# Tuning an antibody against a DUF4160 protein

The target is a bacterial protein containing a DUF4160 domain. Its binding site combines short strands, adjoining loops and part of a helix.

Target sequence: MAKVLREQGFRAVVYPNDHRPAHVHVIEAESEAVFDLHCPGGPPALRENYGFSRQDLRKIETILSRQITDICERWRAIHGAA

Starting antibody Fv: VH: EVQLQQSGAELVRAGSSVKMSCKASGYTSANIFMNWVKQRPGQGLEWIGYIRPATGRAKYNEKFKGKTTLTVDKSSSTAYMQLRSLTSEDSAVYFCARYDMSRKRIEFDYWGQGTTLTVSS VL: DIQMTQTTSSLSASLGDRVTISCRASQDVMKKVNWYQQKPDGTVKLLIYYSSKLQSGVPSRFSGSGSGTDYSLTISNLEQEDIATYFCQQSMYLPFTFGGGTKLEIK

In silico complex, binder last:
């Protein structure tokens, strides 16, 4: 797996075996969420949630939006054009 | 087949604490989450929190953080819930229920039979 | 917290009838809605998950549907054993929350 972001107690990860469309896994302790990136410019959209609250997901979305260009470049580096 | 066996009914005095148990029989895995649910007559169902037996980590509904403590004994496949500073508002049936996140599914597929708690003044 | 609302608290129907129990979420829960049956003796079991998927061992006369904020459970060909209270529950966001329940009685 490739870590593309670590902030505020969670990490965002791209797995080499993942498939399109472009997405990122957000992981914190016992919780996981998947966001579609909608590269190159977003906006990131929640696809799946396992154990995050609404408040935490809003924080995560804000952080991903702020860094979306960099995250999308990391996805492309791993998987090619999204 | 998974079965969840809960401890028997409790009659306790206000102000005290109680600890109830939920023992899993049958298959258990590292991705099991044991949940606790409160049911008062006429109040419906409230999720209290869960504990993951593999890690001992728990998450709580904010409404229950000062009231409850969830623990687990991995060797006996038994989850515990302690309620403290009991009041009449704590009189309810308490269920354990599990989900198995190995298939990324969060539905309570097995429920215990419930433990009735009665708090007397 | 996501509120799950079952506006019908009790429902009376005849054997063989078809009934539908509604459940509304206060925001989109992306089909992460489960339905549970609680029998009069207090036992609870899962009927439907992910809005419409039937749990193993549950009779096919039970079905679920919905998306977004609006969900329903349908019971066709009501049988005596269907006397129970039915709860919806969202599993999209913590804290998990339940509807208030719908008590089904058969005349």
């Amino acid at each position: 797996m490739a870590k593309v972001l670590r902030e505020q107690g969670f990490r965002a990860v791209v797995y080499p075996n993942d498939h399109r469309p472009a997405h990122v896994h957000v992981i914190e302790a016992e919780s996981e969420a998947v966001f579609d990136l909608h590269c190159p410019g977003g906006p990131p959209a929640l696809r799946e949630n396992y154990g995050f609250s609404r408040q935490d997901l809003r924080k995560i979305e804000t952080i991903l939006s702020r860094q979306i260009t960099d995250i999308c470049e990391r996805w492309r580096a791993i998987h090619g054009a999204a | 087949e998974v079965q969840l066996q809960q401890s028997g009914a409790e009659l306790v005095r206000a102000g005290s604490s109680v600890k109830m148990s939920c023992k899993a029989s049958g298959y258990t895995s590292a991705n099991i989450f044991m949940n606790w649910v409160k049911q008062r007559p006429g109040q419906g169902l409230e999720w209290i929190g869960y504990i993951r037996p593999a890690t001992g980590r728990a998450k709580y509904n904010e409404k229950f953080k000062g009231k409850t403590t969830l623990t687990v004994d991995k060797s006996s496949s038994t989850a515990y819930m302690q309620l403290r500073s009991l009041t009449s508002e704590d009189s309810a049936v308490y269920f354990c229920a599990r989900y198995d996140m190995s298939r990324k599914r969060i539905e309570f597929d097995y429920w215990g039979q419930g433990t009735t708690l009665t708090v007397s003044s | 917290d996501i509120q799950m609302t079952q506006t019908t608290s009790s429902l009376s129907a005849s054997l063989g009838d078809r009934v539908t129990i509604s459940c509304r979420a206060s925001q989109d829960v992306m089909k992460k809605v489960n339905w549970y049956q609680q029998k009069p003796d207090g036992t609870v079991k899962l009927l439907i998950y992910y809005s419409s998927k039937l749990q193993s061992g549950v009779p096919s006369r039970f079905s679920g549907s919905g998306s977004g904020t609006d969900y329903s459970l349908t019971i066709s060909n009501l049988e005596q054993e269907d006397i129970a209270t039915y709860f919806c529950q969202q599993s999209m966001y913590l804290p998990f929350t339940f509807g208030g329940g719908t008590k089904l009685e058969i005349k």

The site centres on target Ala29 to Ser31 and Leu46 to Arg54, together with Leu57. Residues are numbered sequentially along each chain, without an antibody numbering scheme. All structures and binding effects here are computed, not measured. Each variant is made from the best design so far, called the baseline, and compared with it.

## 1. Light-chain Gln27→Ser and Lys32→Arg

Light-chain Gln27 lies against target Arg54 and hydrogen-bonds to it, while light-chain Lys32 forms a salt bridge with target Glu48. What happens when they become serine and arginine?

Result: The predicted effect is positive, and both changes enter the baseline. The serine keeps the hydrogen bond without the packing, and the arginine trades the salt bridge for a hydrogen bond to the backbone of target Arg47. Arginine's longer reach may help, but neither change is tested alone.

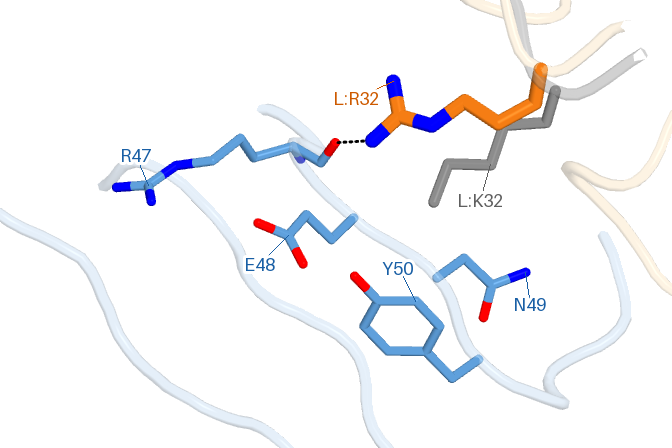
Light-chain Lys32→Arg, with the old side chain gray, the new one orange, and target Arg47, Glu48, Asn49 and Tyr50 blue. The close-ups each come from a single predicted structure, whose polar contacts are dashed; only those that persist from model to model count as bonds in the text.

## 2. Heavy-chain Ala30→Pro and Glu107→Pro

Neither heavy-chain Ala30 nor Glu107 touches the target consistently. Does putting proline at both positions matter?

Result: The variant comes out far behind in the prediction and is dropped. The prolines make no lasting contact either, but target Tyr50 loses its packing with heavy-chain Ile106 and its backbone hydrogen bond with heavy-chain Lys104. Proline restricts the backbone, so Pro107 may distort the loop carrying those residues, although Pro30 could also contribute.

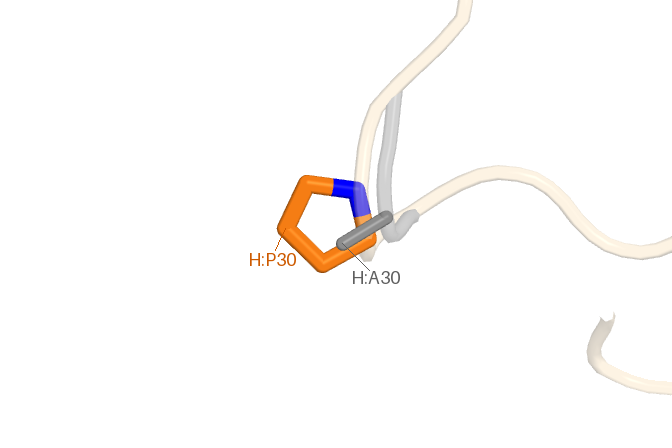
Heavy-chain Ala30→Pro, with no target residue near enough to draw.

## 3. Heavy-chain Lys59→Tyr and Ile106→Arg

Heavy-chain Lys59 hydrogen-bonds to target Ser31 and the backbone of target Gly51, and heavy-chain Ile106 rests on target Tyr50. How do tyrosine and arginine fare in their places?

Result: The pair is predicted to be very damaging, so the baseline stands. No reliable bound arrangement emerges, leaving the new contacts unknown. Plausibly, tyrosine cannot reproduce lysine's hydrogen bonds, or charged arginine fits poorly where a compact hydrophobic group sits.

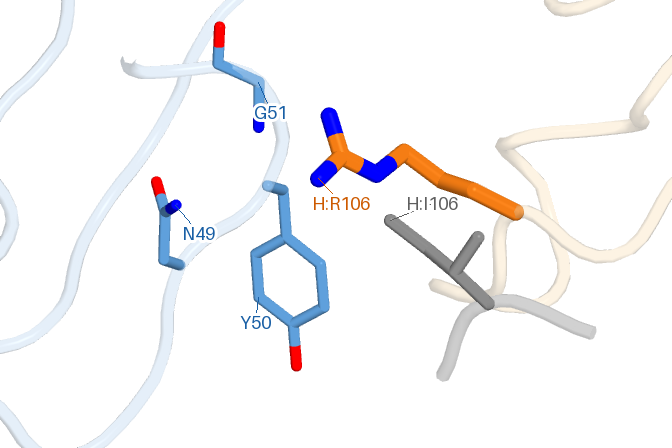
Heavy-chain Ile106→Arg beside target Asn49, Tyr50 and Gly51.

## 4. Light-chain Arg32→Leu and Tyr93→Arg

Light-chain Arg32 hydrogen-bonds to the backbone of target Arg47, and light-chain Tyr93 nestles against target Leu46, Arg54 and Leu57. What follows from making them leucine and arginine?

Result: The modelled interaction gets much weaker, and neither change is kept. The antibody cannot be placed on the target with confidence. Leucine's side chain cannot donate a hydrogen bond, and the new arginine would bring positive charge near target Arg54, so either could be responsible.

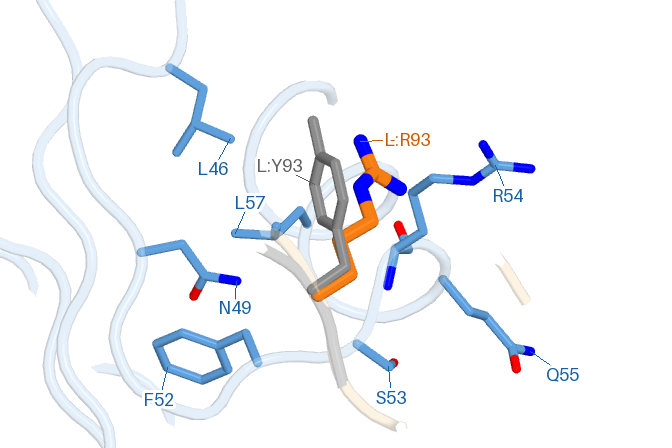
Light-chain Tyr93→Arg overlaid on the baseline's pose, near target Leu46, Phe52, Arg54 and Leu57.

## 5. Heavy-chain Thr55→Arg and light-chain Leu94→Val

Heavy-chain Thr55 touches and hydrogen-bonds to target Glu30. Light-chain Leu94 covers target Gly51 and shares a backbone-to-backbone hydrogen bond with target Phe52. How does a variant with arginine and valine compare?

Result: It comes out ahead in the prediction and becomes the baseline. The arginine lies along target Glu30 and forms a salt bridge with it, while the valine preserves leucine's contacts. The added charge pairing is a likely reason, though valine's share cannot be separated.

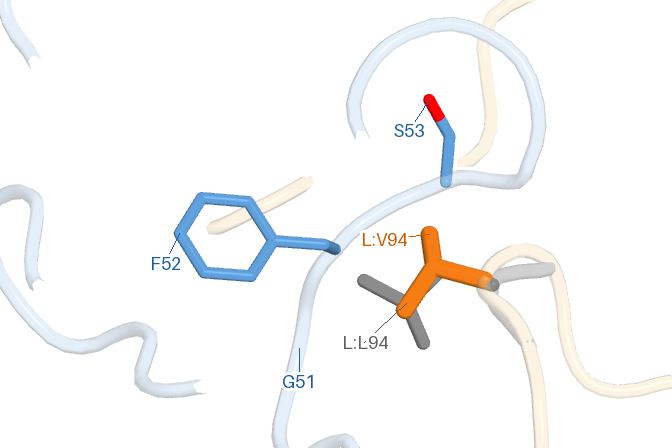
Light-chain Leu94→Val with target Gly51, Phe52 and Ser53.

## 6. Light-chain Met92→Phe

Light-chain Met92 leans on target Leu46 and makes a backbone hydrogen bond to target Asn49. What does phenylalanine's ring do here?

Result: The change is predicted to be tolerated, with no clear gain, so methionine stays. Phenylalanine keeps the backbone bond and spreads across target Leu46, Glu48 and Asn49, but light-chain Arg32 loses its hydrogen bond to target Arg47. The gain and loss may cancel.

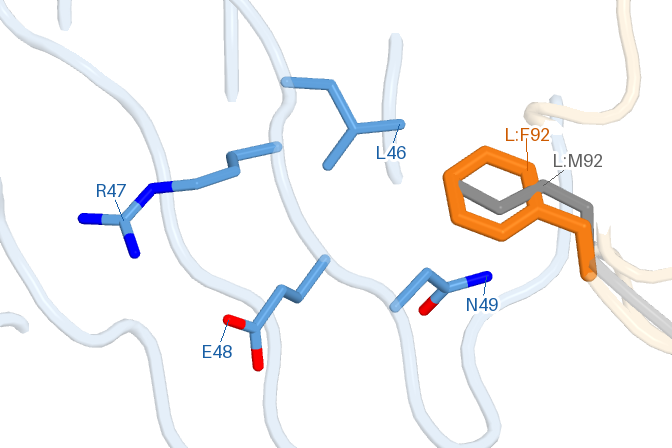
Light-chain Met92→Phe alongside target Leu46, Arg47, Glu48 and Asn49.

## 7. Heavy-chain Met101→Tyr and light-chain Met92→Tyr

Heavy-chain Met101 sits against target Tyr50, and light-chain Met92 meets target Leu46 and Asn49. What if both become tyrosine?

Result: The predicted effect is strongly negative, and both methionines remain. The contacts do not explain this. The tyrosines preserve the old interactions, the heavy-chain one adds a hydrogen bond to target Glu32, and heavy-chain Lys104 gains contacts with target Glu32 and Tyr50. More contacts need not mean better predicted binding.

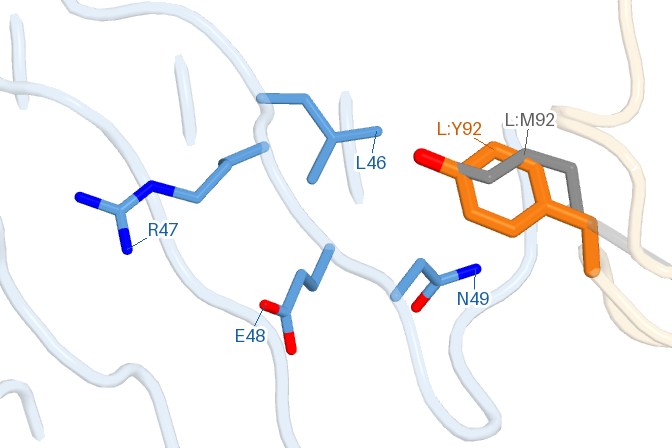
Light-chain Met92→Tyr next to target Leu46, Arg47, Glu48 and Asn49.

## 8. Heavy-chain Arg55→Asn and light-chain Tyr93→Asn

Heavy-chain Arg55 forms a salt bridge with target Glu30, and light-chain Tyr93 contacts target Leu46, Arg54 and Leu57. How does asparagine serve at both positions?

Result: This variant is predicted to be very harmful and is discarded. It yields no trustworthy model of the complex. Small, neutral asparagine supplies neither a positive charge nor a broad ring, so the changes probably undermine both ends of the site.

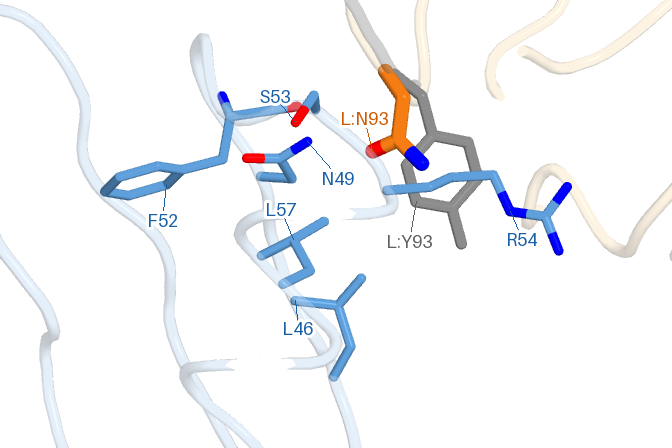
Light-chain Tyr93→Asn overlaid on the baseline's pose, near target Leu46, Phe52, Arg54 and Leu57.

## 9. Heavy-chain Arg57→His

Heavy-chain Arg57 also lies against target Glu30 and pairs with its charge. What is the effect of histidine?

Result: The modelled interaction stays about as strong, and the baseline keeps arginine. Histidine still touches the glutamate and replaces the salt bridge with a hydrogen bond. With heavy-chain Arg52 and Arg55 supplying positive charge nearby, that may be enough.

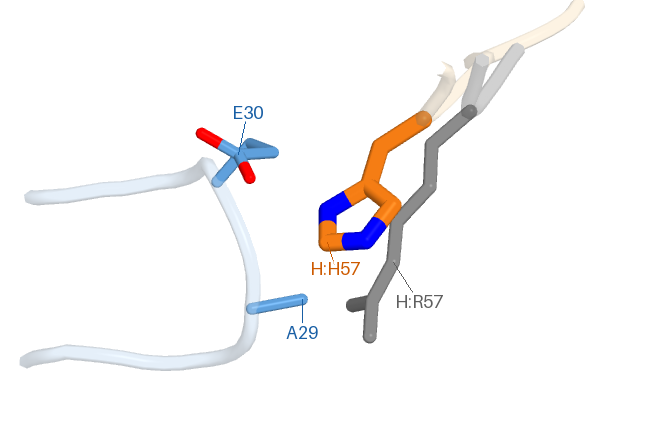
Heavy-chain Arg57→His beside target Ala29 and Glu30.

## 10. Light-chain Ser27→Thr

Light-chain Ser27 hydrogen-bonds to target Arg54. Does threonine's extra methyl group make a difference?

Result: The predicted effect is neutral, so serine is retained. Threonine keeps the hydrogen bond and adds packing against target Arg54, while light-chain Ile2 loses its contact with that residue. One contact seems simply to replace another.

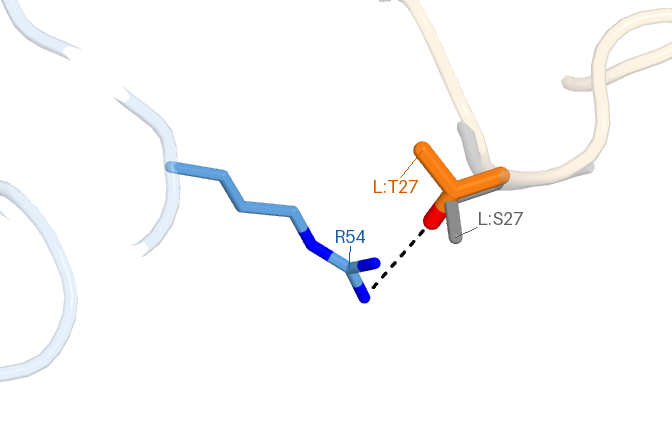
Light-chain Ser27→Thr with target Arg54.

## 11. Light-chain Val94→Ile

Light-chain Val94 rests on target Gly51 and bonds through its backbone to target Phe52. How does the slightly larger isoleucine compare?

Result: It comes out about level in the prediction, and valine stays. Isoleucine holds those contacts and also reaches across target Phe52 and Ser53, while heavy-chain Lys104 gains a salt bridge with target Glu32. The contacts that valine already makes may be the ones that matter.

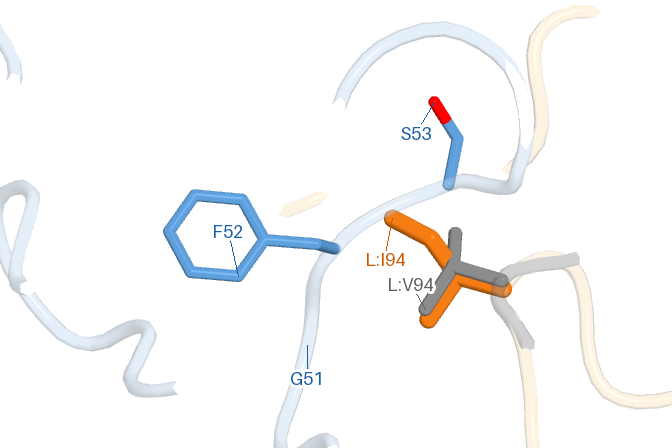
Light-chain Val94→Ile near target Gly51, Phe52 and Ser53.

## 12. Heavy-chain Tyr50→Met

The antibody has its own Tyr50, on the heavy chain, which only grazes target Gly51. What happens with methionine there?

Result: The change is predicted to be harmless but brings no benefit, and it is not adopted. Methionine brushes the same glycine just as lightly, suggesting that the ring itself contributes little to the interface.

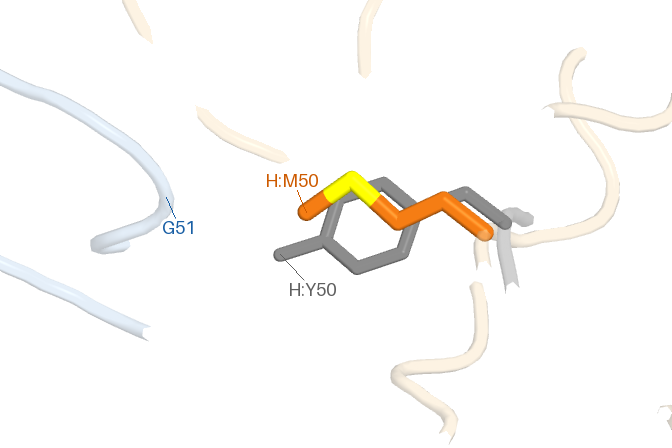
Heavy-chain Tyr50→Met next to target Gly51.

## 13. Light-chain Phe96→Trp

Light-chain Phe96 has no persistent contact with the target. What comes of enlarging it to tryptophan?

Result: The change is predicted to be helpful and joins the baseline. Tryptophan makes only glancing contact with target Gly51, too little to explain the gain. This position usually lies where the heavy and light chains meet, so the larger ring may steady the neighbouring binding loops.

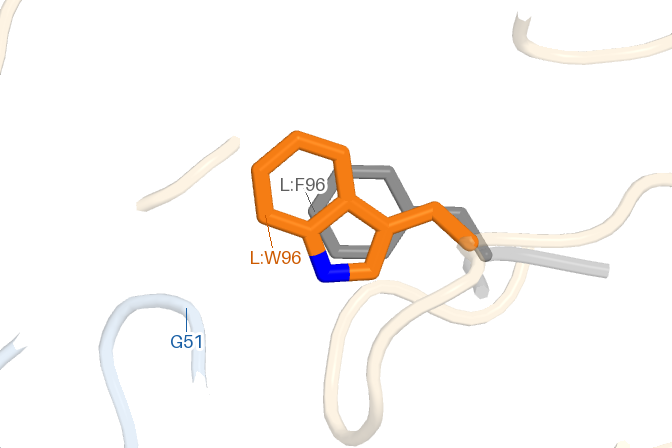
Light-chain Phe96→Trp with target Gly51.

## 14. Light-chain Tyr93→Val and Val94→Tyr

Light-chain Tyr93 now lies against target Arg54 and Leu57, and light-chain Val94 against target Gly51 and Phe52. What if the two side chains trade places?

Result: The swap falls far behind in the prediction and is set aside. The valine touches target Ser53 and Arg54 but misses Leu57. The tyrosine meets target Gly51 and Ser53 and keeps the backbone bond to Phe52. Elsewhere, heavy-chain Arg55 and light-chain Ile2 lose packing, although heavy-chain Lys104 gains a salt bridge. The ring may be needed beside the target's helix, or may be too bulky one position along.

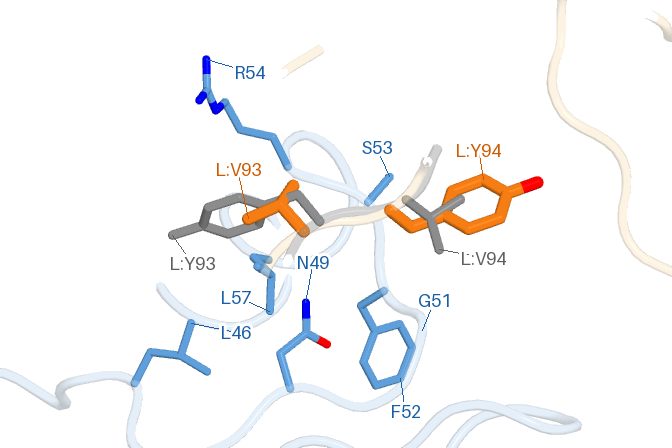
Light-chain Tyr93→Val and Val94→Tyr among target Gly51, Phe52, Ser53, Arg54 and Leu57.

## 15. Heavy-chain Arg52→Leu and Ile106→Tyr

Heavy-chain Arg52 forms a salt bridge with target Glu30, and heavy-chain Ile106 contacts target Tyr50. How do leucine and tyrosine perform?

Result: The modelled interaction gets far weaker, leaving the baseline unchanged. The tyrosine keeps the packing and adds hydrogen bonds to the backbone of target Tyr50 and Gly51. However, leucine touches target Glu30 without pairing with its charge, heavy-chain Phe33 and Arg55 lose their packing there, and heavy-chain Lys104 loses its backbone bond to target Tyr50. Disruption around the glutamate is a plausible cause, though the tyrosine may share the blame.

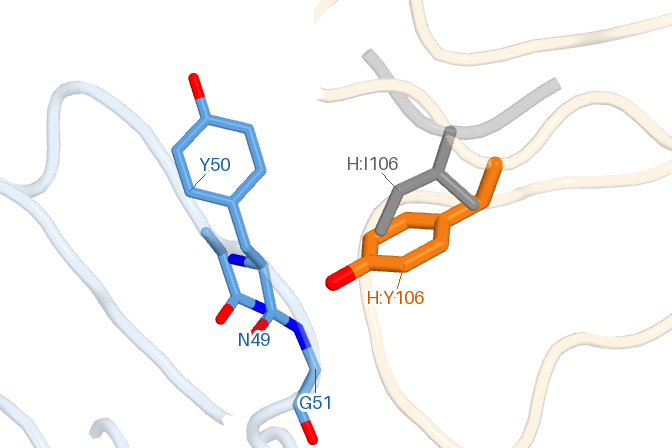
Heavy-chain Ile106→Tyr alongside target Asn49, Tyr50 and Gly51.

## 16. Heavy-chain Tyr50→His and light-chain Arg32→Tyr

Heavy-chain Tyr50 now skims target Glu30 and Ser31. Light-chain Arg32 bonds to the backbone of target Arg47 and, in this baseline, forms a salt bridge with target Glu48. What do histidine and tyrosine bring?

Result: The predicted effect is negative, and the variant is not kept. Histidine makes no stable contact, and tyrosine only brushes target Arg47, Glu48 and Tyr50. Losing arginine's polar bonds may outweigh the contacts that heavy-chain Lys104 gains, but histidine is not tested separately.

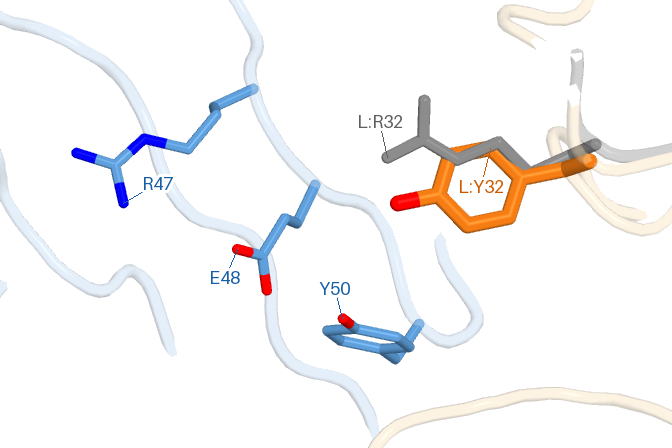
Light-chain Arg32→Tyr beside target Arg47, Glu48 and Tyr50.

## The final design and what the target wants

The best design overall is variant 13, which carries heavy-chain Thr55→Arg and light-chain Gln27→Ser, Lys32→Arg, Leu94→Val and Phe96→Trp. It comes out far ahead of the start in the prediction, with a confidently modelled interface.

Final sequence: VH: EVQLQQSGAELVRAGSSVKMSCKASGYTSANIFMNWVKQRPGQGLEWIGYIRPARGRAKYNEKFKGKTTLTVDKSSSTAYMQLRSLTSEDSAVYFCARYDMSRKRIEFDYWGQGTTLTVSS VL: DIQMTQTTSSLSASLGDRVTISCRASSDVMKRVNWYQQKPDGTVKLLIYYSSKLQSGVPSRFSGSGSGTDYSLTISNLEQEDIATYFCQQSMYVPWTFGGGTKLEIK

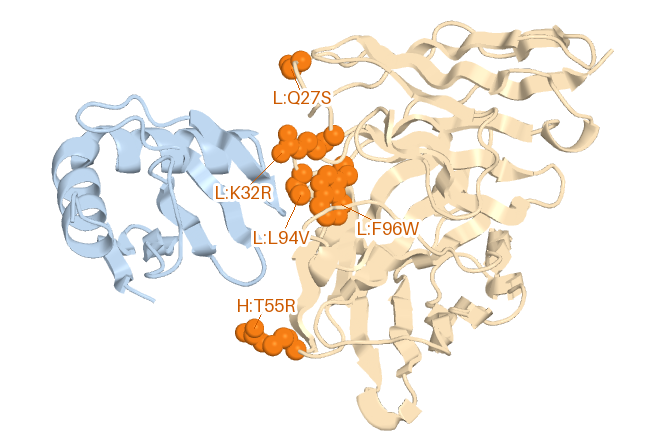
The whole final complex, with the target pale blue, the antibody pale orange, and side chains that differ from the start as orange spheres.

On the heavy chain, the predictions favor positive charge around target Glu30, from Arg52 and Arg55, with arginine or histidine at position 57 and Phe33 alongside. They also favor keeping Lys59 as a hydrogen-bond donor to target Ser31 and Gly51, and hydrophobic Met101 and Ile106 against target Tyr50.

On the light chain, they favor Arg32 facing target Arg47 and Glu48, and a small hydroxyl side chain at position 27 for target Arg54. The chain's third binding loop does best with methionine or phenylalanine at 92, Tyr93 against the target's helix, valine or isoleucine at 94, and backbone bonds to target Asn49 and Phe52. Light-chain Trp96 gives the only predicted gain traced to a single change.

The predictions argue against removing light-chain Tyr93, stripping charge from the partners of target Glu30 and Glu48, placing larger side chains against target Tyr50, and adding prolines to the heavy-chain loops. Each warning rests on paired changes, so the cost of any one remains uncertain.